Design review of a nanobody against bacterial MazG

The nanobody covers a mostly helical surface of MazG nucleotide pyrophosphohydrolase, where acidic side chains lie among hydrophobic ones beside a tryptophan-bearing loop. All structures and effects on binding described here come from computational prediction, and none is measured.

Target sequence: MAQLPEKPTLSDLQSYVAAVCQERGWTKDSPSEKFVLFIEEVGELAKAMRNAAGLYEEKAKQRDIDLEEEFADVLSYILDLANTFNIDLEKAFRAKEQVNETRVWE

Starting nanobody: QVQLVESGGGLVQAGGSLRLSCAASGIIRRFKIMAWYRQDPGKQRALVARINRFGFTFYDDSVKGRFTISRDNAKNTVHLQMNSLKPEDTAVYYCNAFKSILSPDYWGQGTQVTVSS

Computed backbone of the complex, before any changes:
Amino acid sequence: MAQLPEKPTLSDLQSYVAAVCQERGWTKDSPSEKFVLFIEEVGELAKAMRNAAGLYEEKAKQRDIDLEEEFADVLSYILDLANTFNIDLEKAFRAKEQVNETRVWE
Amino acid sequence: QVQLVESGGGLVQAGGSLRLSCAASGIIRRFKIMAWYRQDPGKQRALVARINRFGFTFYDDSVKGRFTISRDNAKNTVHLQMNSLKPEDTAVYYCNAFKSILSPDYWGQGTQVTVSS
């Protein structure tokens, strides 16, 4: 079974999600099917944020646990999509930041 | 505590049909994926069919065209309609579900399907 280090790097998270997805047959979905599931999870995060802020009343719910879980779920889908396209997220993030540092203002 | 409960297994002659059902007990309502696996003696569980919340399906090649997976999202139930059964389909069939990539997955106790020639 896949294991996650105590203080995982972004690369550790991508590797962990890749292993879990392989074990559970998640790799059988097409990228488009994965994206639809991701958008649903973003909606679940939005619902959890409304509940935590008191913008919507929900009976018999665990607001704090739901919010944390939805953030983790959304992140896991981003990691899976990045893996699907062979994107190293840390490298991509650093490369984008380097472009911003050289940007010339008009 | 969430528990998956399978039903519908049994003994059937080759060419026959069975319908497996799996229902979640407890308060979980948001399984993203529900699936059926089967296990031959001495082997790891192998994916037979799975379905996500939007109805996208996957079938192992050995069952494609003979088995149909379906789910009821409101009740967190999944069914496997098994037609044209072959002796090679004899196995313990397990219901499987999970809420997300990171959640622990849930397994039923298994139900025996035996197809006699």

Numbering runs sequentially along each chain and follows no antibody scheme. Each trial changes the best binder so far, called the parent, and is compared with it.

1. F58M/S100Q changes Phe58 in CDR2, which rests against target Lys28, and Ser100 in CDR3, which hydrogen-bonds to target Asp73 and makes a backbone hydrogen bond with target Arg24. Predicted affinity stays about the same, and the parent is kept. Met58 still meets Lys28, while Gln100 bonds to target Glu41 and Tyr77, perhaps offsetting the Arg24 contacts lost here and at binder Asp105.

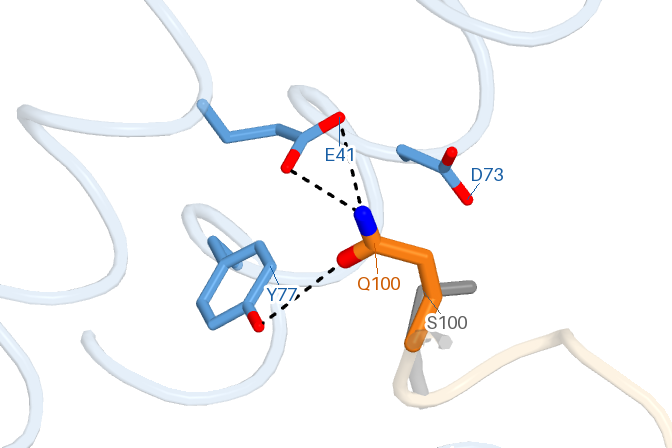
S100Q is shown with the old side chain in gray, the new one in orange, and target Glu41, Asp73 and Tyr77 in blue. Here and below, any dashes link polar atoms that lie close in one sampled model; the description keeps to bonds found in a majority of the models.

2. F54L replaces a CDR2 ring lying across target Val36, Leu37 and Glu40. The variant ranks level with the parent and is set aside. Leu54 keeps the Val36 and Leu37 contacts, which suggests that an aliphatic side chain can cover this hydrophobic patch about as well as an aromatic one.

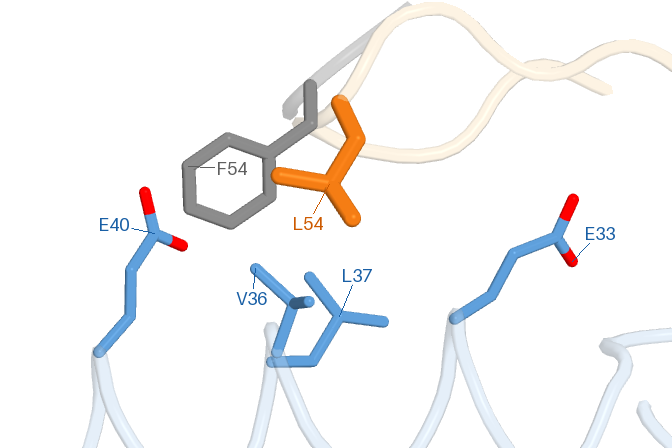
F54L is shown with target Glu33, Val36, Leu37 and Glu40.

3. K32R/L102Y alters Lys32 in CDR1, salt-bridged to target Glu40 and Glu41, and Leu102 in CDR3, which contacts target Tyr16, Ala72 and Ser76. The pair is predicted to bind worse. The binder can no longer be placed reliably, so contacts cannot show which of the larger side chains is responsible.

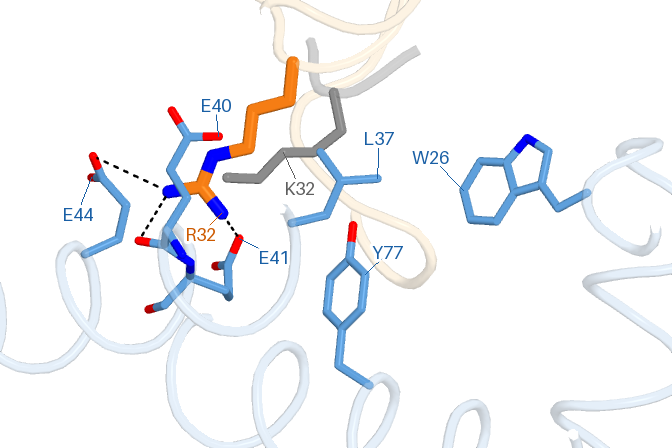
K32R is shown among target residues including Glu40, Glu41 and Glu44.

4. R50V/F56L acts on CDR2, where Arg50 pairs with target Asp29 and bonds to the backbone of target Gly25, and Phe56 leans on target Glu33. The result is a large predicted loss. No dependable binding geometry emerges. Removing the arginine's polar links may contribute in this parent, but the effect cannot be separated from that of Leu56.

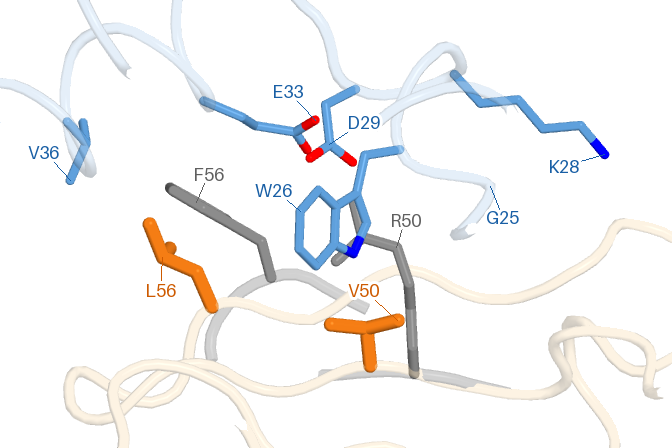
R50V/F56L is shown with target Gly25, Asp29, Glu33 and their neighbours.

5. S103E/P104D puts acids into CDR3, where Ser103 makes a backbone hydrogen bond with target Arg24 and Pro104 grazes the same residue. Predicted affinity decreases, and the binder's placement becomes uncertain. Added negative charge may suit this acidic surface poorly, or the loop may need the stiffness of proline.

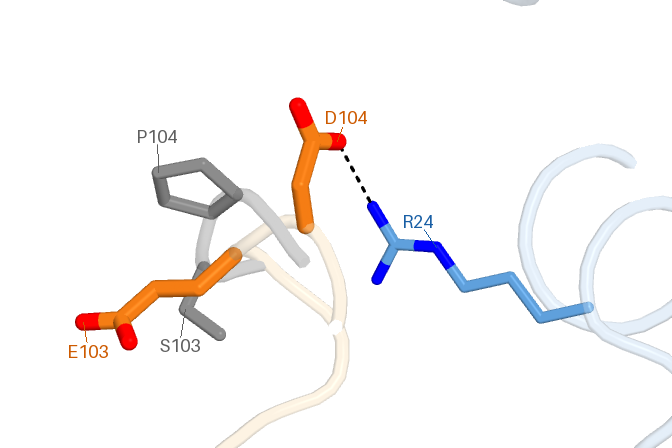
S103E/P104D is shown beside target Arg24.

6. I101V shortens a CDR3 residue nestled among target Val17, Val20, Cys21, Trp26, Ser76, Tyr77 and Asp80, with a backbone hydrogen bond to target Arg24. The ranking hardly moves, and Ile101 stays. Valine retains only Val17, Val20 and Trp26. That hydrophobic core may suffice, or a new salt bridge from binder Lys99 to target Glu41 may compensate.

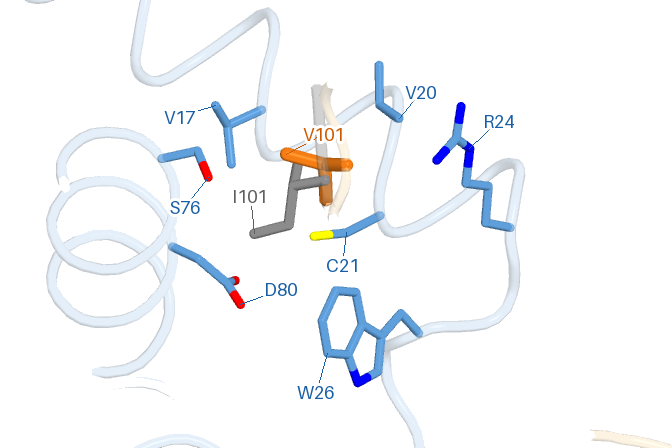
I101V is shown among target residues including Val17, Val20, Cys21 and Trp26.

7. R50T/F98L changes Arg50, the partner of target Gly25 and Asp29, along with Phe98 in CDR3, which lies against target Arg24 and Trp26. This variant ranks lower. Its structure is too uncertain to read contacts from. Leucine may cover the tryptophan less well than a ring does, though neither change is tested alone.

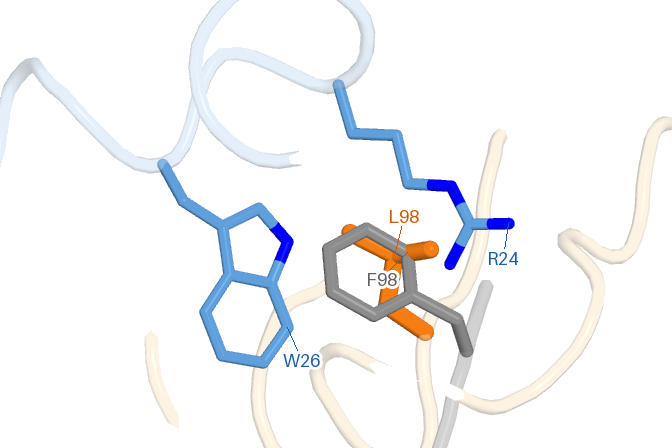
F98L is shown with target Arg24 and Trp26.

8. K32Y/F56Y substitutes tyrosine for both the lysine bridging target Glu40 and Glu41 and the phenylalanine on target Glu33. Predicted binding is essentially unchanged, so the parent stands. Tyr56 stays on Glu33, while Tyr32 meets target Trp26 and Leu37 and bonds to target Asp29. The lysine's salt bridges therefore seem replaceable by other contacts.

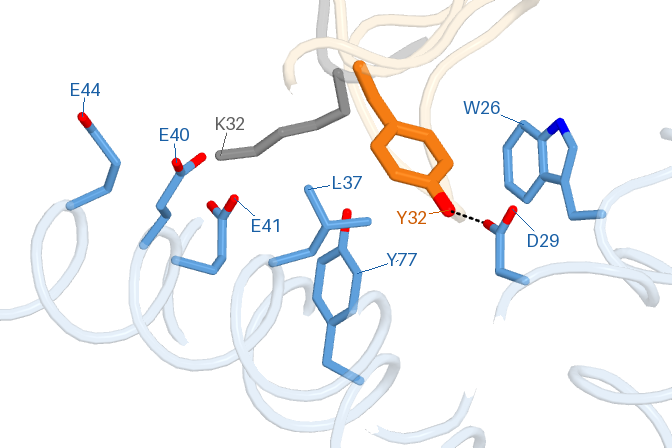
K32Y is shown with target residues including Trp26, Asp29, Leu37, Glu40 and Glu41.

9. I33M/N52T changes Ile33 in CDR1, which contacts target Trp26, and Asn52 in CDR2, which only brushes target Asp29 and Leu37. The modelled interface improves, and this design becomes the parent. The binder shifts, bringing Met33 onto Leu37 and Thr52 onto target Glu40. Binder Tyr37 gains a hydrogen bond to the backbone of target Arg24, and binder Lys32 trades Glu40 for target Glu70. The benefit may come from this overall reseating and cannot be assigned to either change.

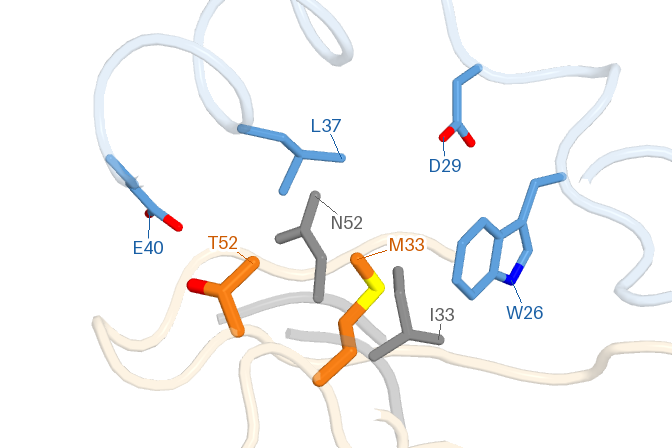
I33M/N52T is shown with target Trp26, Asp29, Leu37 and Glu40.

10. F56N/F58Y replaces the CDR2 rings that now sit on target Val36 and Glu33, respectively. There is no clear predicted gain or loss, and neither change is kept. In another shifted pose, Asn56 hydrogen-bonds to target Asp29 and Glu33, while Tyr58 scarcely reaches target Lys28. The new polar bonds may simply balance the lost ring contacts.

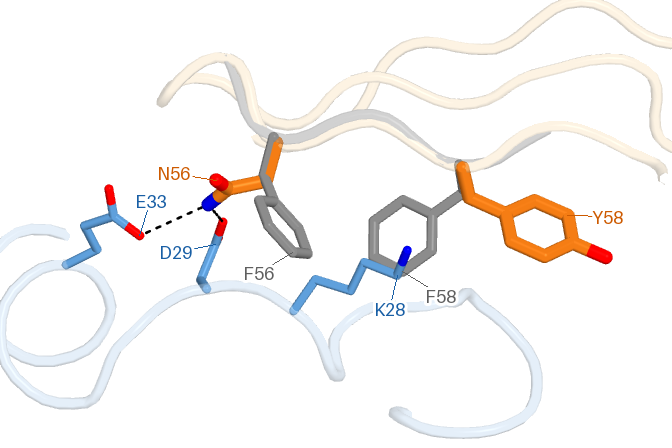
F56N/F58Y is shown with target Lys28, Asp29 and Glu33, the old binder superimposed on the new pose.

11. R50G/F56N removes the Arg50 side chain, now against target Trp26 and paired with target Asp29, and replaces Phe56 on target Val36. Predicted affinity increases, and both changes carry forward. Gly50 has no stable target contact, while Asn56 bonds to target Asp29, Glu33 and the Lys28 backbone. The binder moves again, and its Lys32 leaves its salt bridges for target Trp26 and Leu37. Glycine may give Asn56 room to settle against the target loop. The earlier losses with valine and threonine at position 50 involve another parent and other accompanying changes, so context probably matters.

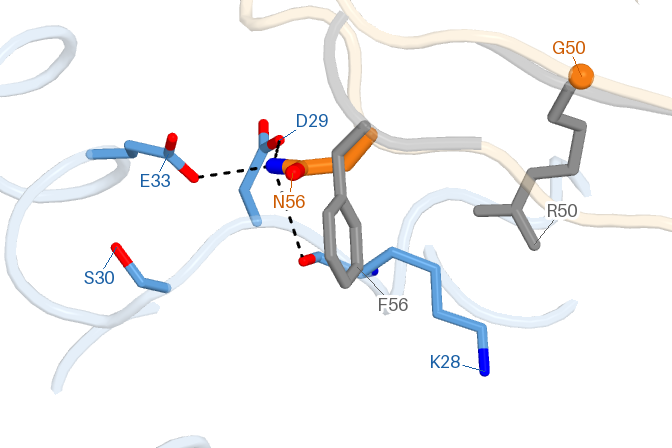
R50G/F56N is shown with target Lys28, Asp29, Ser30 and Glu33, the old binder superimposed on the new pose.

12. S100W enlarges a CDR3 serine that makes a backbone hydrogen bond with target Arg24. The modelled interface deteriorates. Trp100 reaches target Trp26, Ser76, Tyr77 and Asp80, but binder Phe98 and Ile101 both lose Trp26, and Ile101 loses its bond to Arg24. The bulky ring appears to displace its neighbours from a pocket they already fill well.

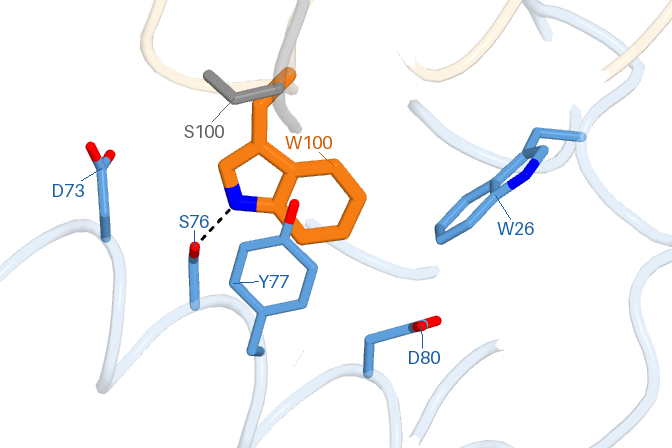
S100W is shown with target Trp26, Asp73, Ser76, Tyr77 and Asp80.

13. F54Q puts an amide in place of the ring now spanning target Asp29, Glu33, Val36 and Leu37. The variant is predicted to bind far worse and has no trustworthy pose. Since leucine is tolerated here in the starting design, the likely requirement is hydrophobic cover for Val36 and Leu37, which polar glutamine supplies poorly.

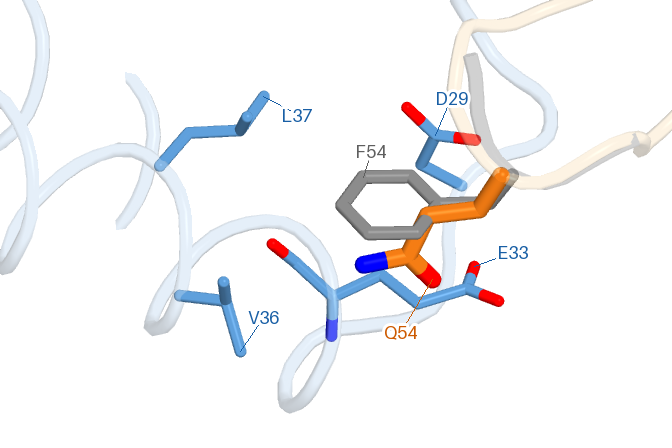
F54Q is shown with target Asp29, Glu33, Val36 and Leu37, the variant superimposed on the parent's pose.

14. S100W/S103Y makes aromatic residues of the CDR3 serines that form backbone hydrogen bonds with target Arg24. A predicted loss follows. Trp100 enters the pocket around target Trp26, and Tyr103 bonds to target Asp73, but binder positions 100, 101 and 103 all give up their bonds to Arg24. As in trial 12, the added contacts seem not to repay the disruption of the loop.

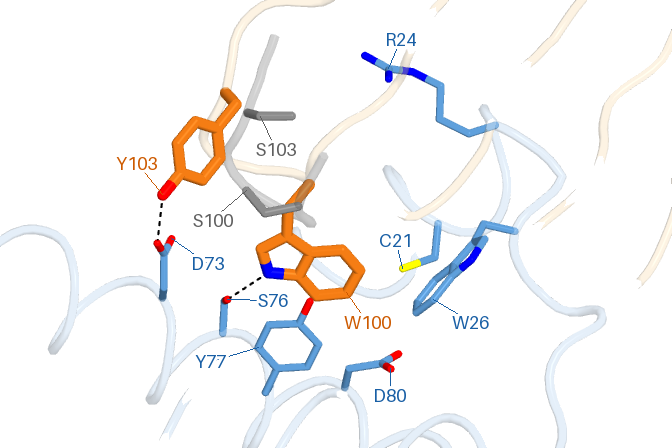
S100W/S103Y is shown with target residues including Arg24, Trp26, Asp73 and Ser76.

15. K32L changes the CDR1 lysine, which in this parent lies along target Trp26 and Leu37 without a salt bridge. The design ranks higher and becomes the parent. Leu32 touches the same residues, so the likely advantage is chemical: it covers a nonpolar patch without the cost of bringing an unpaired charge into it. Tyrosine reaches this patch in trial 8 with no predicted gain, but there it replaces a lysine that has acidic partners.

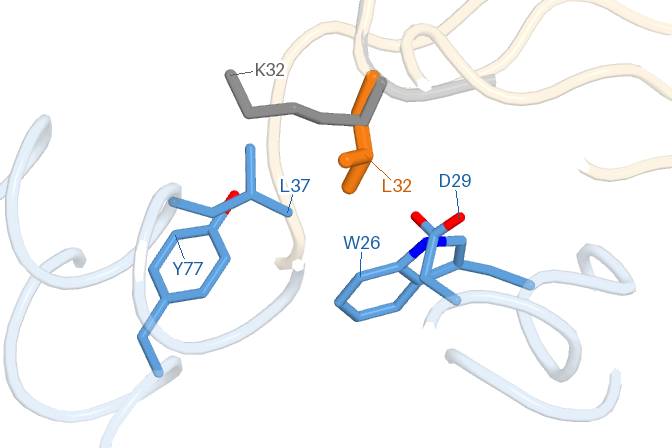
K32L is shown with target Trp26, Asp29, Leu37 and Tyr77.

16. T57S/S103Q alters Thr57 in CDR2, in marginal contact with target Lys28, and Ser103, with its backbone bond to target Arg24. Predicted affinity decreases. Both new residues keep those interactions, so the contacts leave this result unexplained.

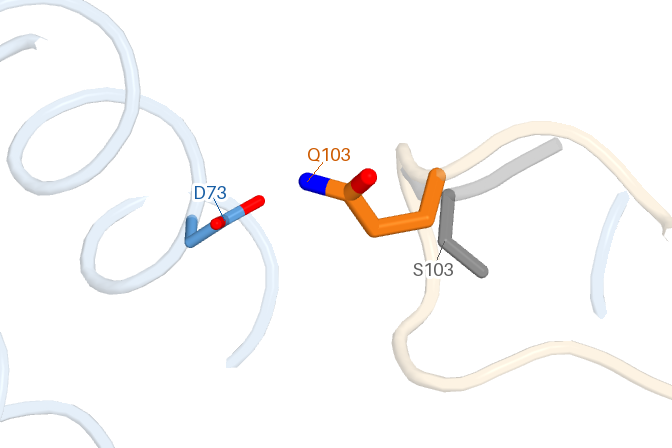
S103Q is shown with target Asp73.

17. R53K exchanges a CDR2 arginine that rests on target Leu37 and forms a salt bridge with target Glu40. The variant ranks about equal to the parent, which is retained. Lys53 reproduces both interactions, suggesting that either long, positively charged side chain serves here.

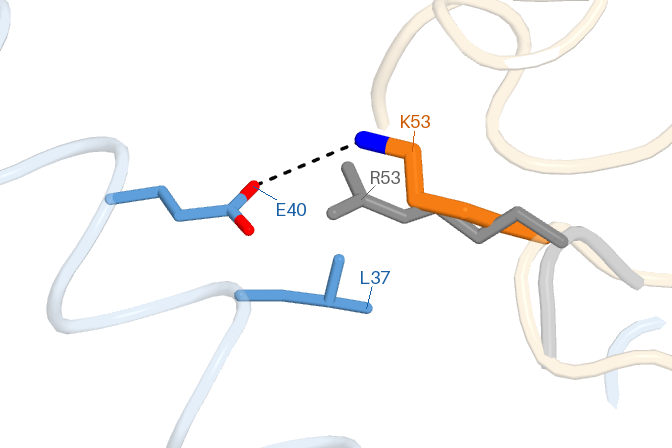
R53K is shown with target Leu37 and Glu40.

The best design overall comes from trial 15 and carries K32L/I33M/R50G/N52T/F56N. It is predicted to bind far better than the starting nanobody, and its interface is modelled with confidence.

Final sequence: QVQLVESGGGLVQAGGSLRLSCAASGIIRRFLMMAWYRQDPGKQRALVAGITRFGNTFYDDSVKGRFTISRDNAKNTVHLQMNSLKPEDTAVYYCNAFKSILSPDYWGQGTQVTVSS

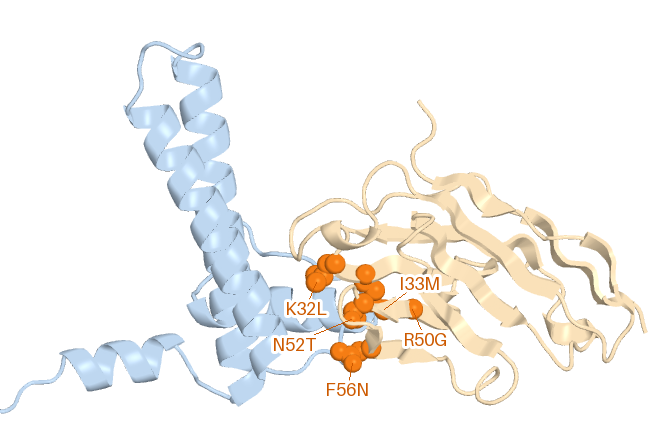
The whole final complex is shown with the target in pale blue, the binder in pale orange, and side chains that differ from the start as orange spheres.

The predictions favor a binder that gives hydrophobic cover to target Trp26, Val36 and Leu37. Binder Leu32, Met33, Phe98 and Ile101 surround the tryptophan, with Ile101 also reaching between the target's helices, while binder Phe54 covers Val36 and Leu37. Leucine at 54 and valine at 101 are tolerated, at least in the starting design.

Around this core, the predictions favor polar groups with definite partners. Binder Thr52 and Asn56 hydrogen-bond to target Asp29, with Asn56 also reaching target Glu33, in a pose that has glycine at binder position 50. Arginine or lysine at 53 pairs with target Glu40. In CDR3, Ser100, Ile101 and Ser103 hold target Arg24 through backbone hydrogen bonds, and binder Asp105 adds a salt bridge.

The models disfavor glutamine at binder position 54, tryptophan at 100, and lysine at 32 once it lacks an acidic partner. Every variant that replaces Ser103 also ranks lower, although always alongside another change, so keeping that serine is the cautious choice.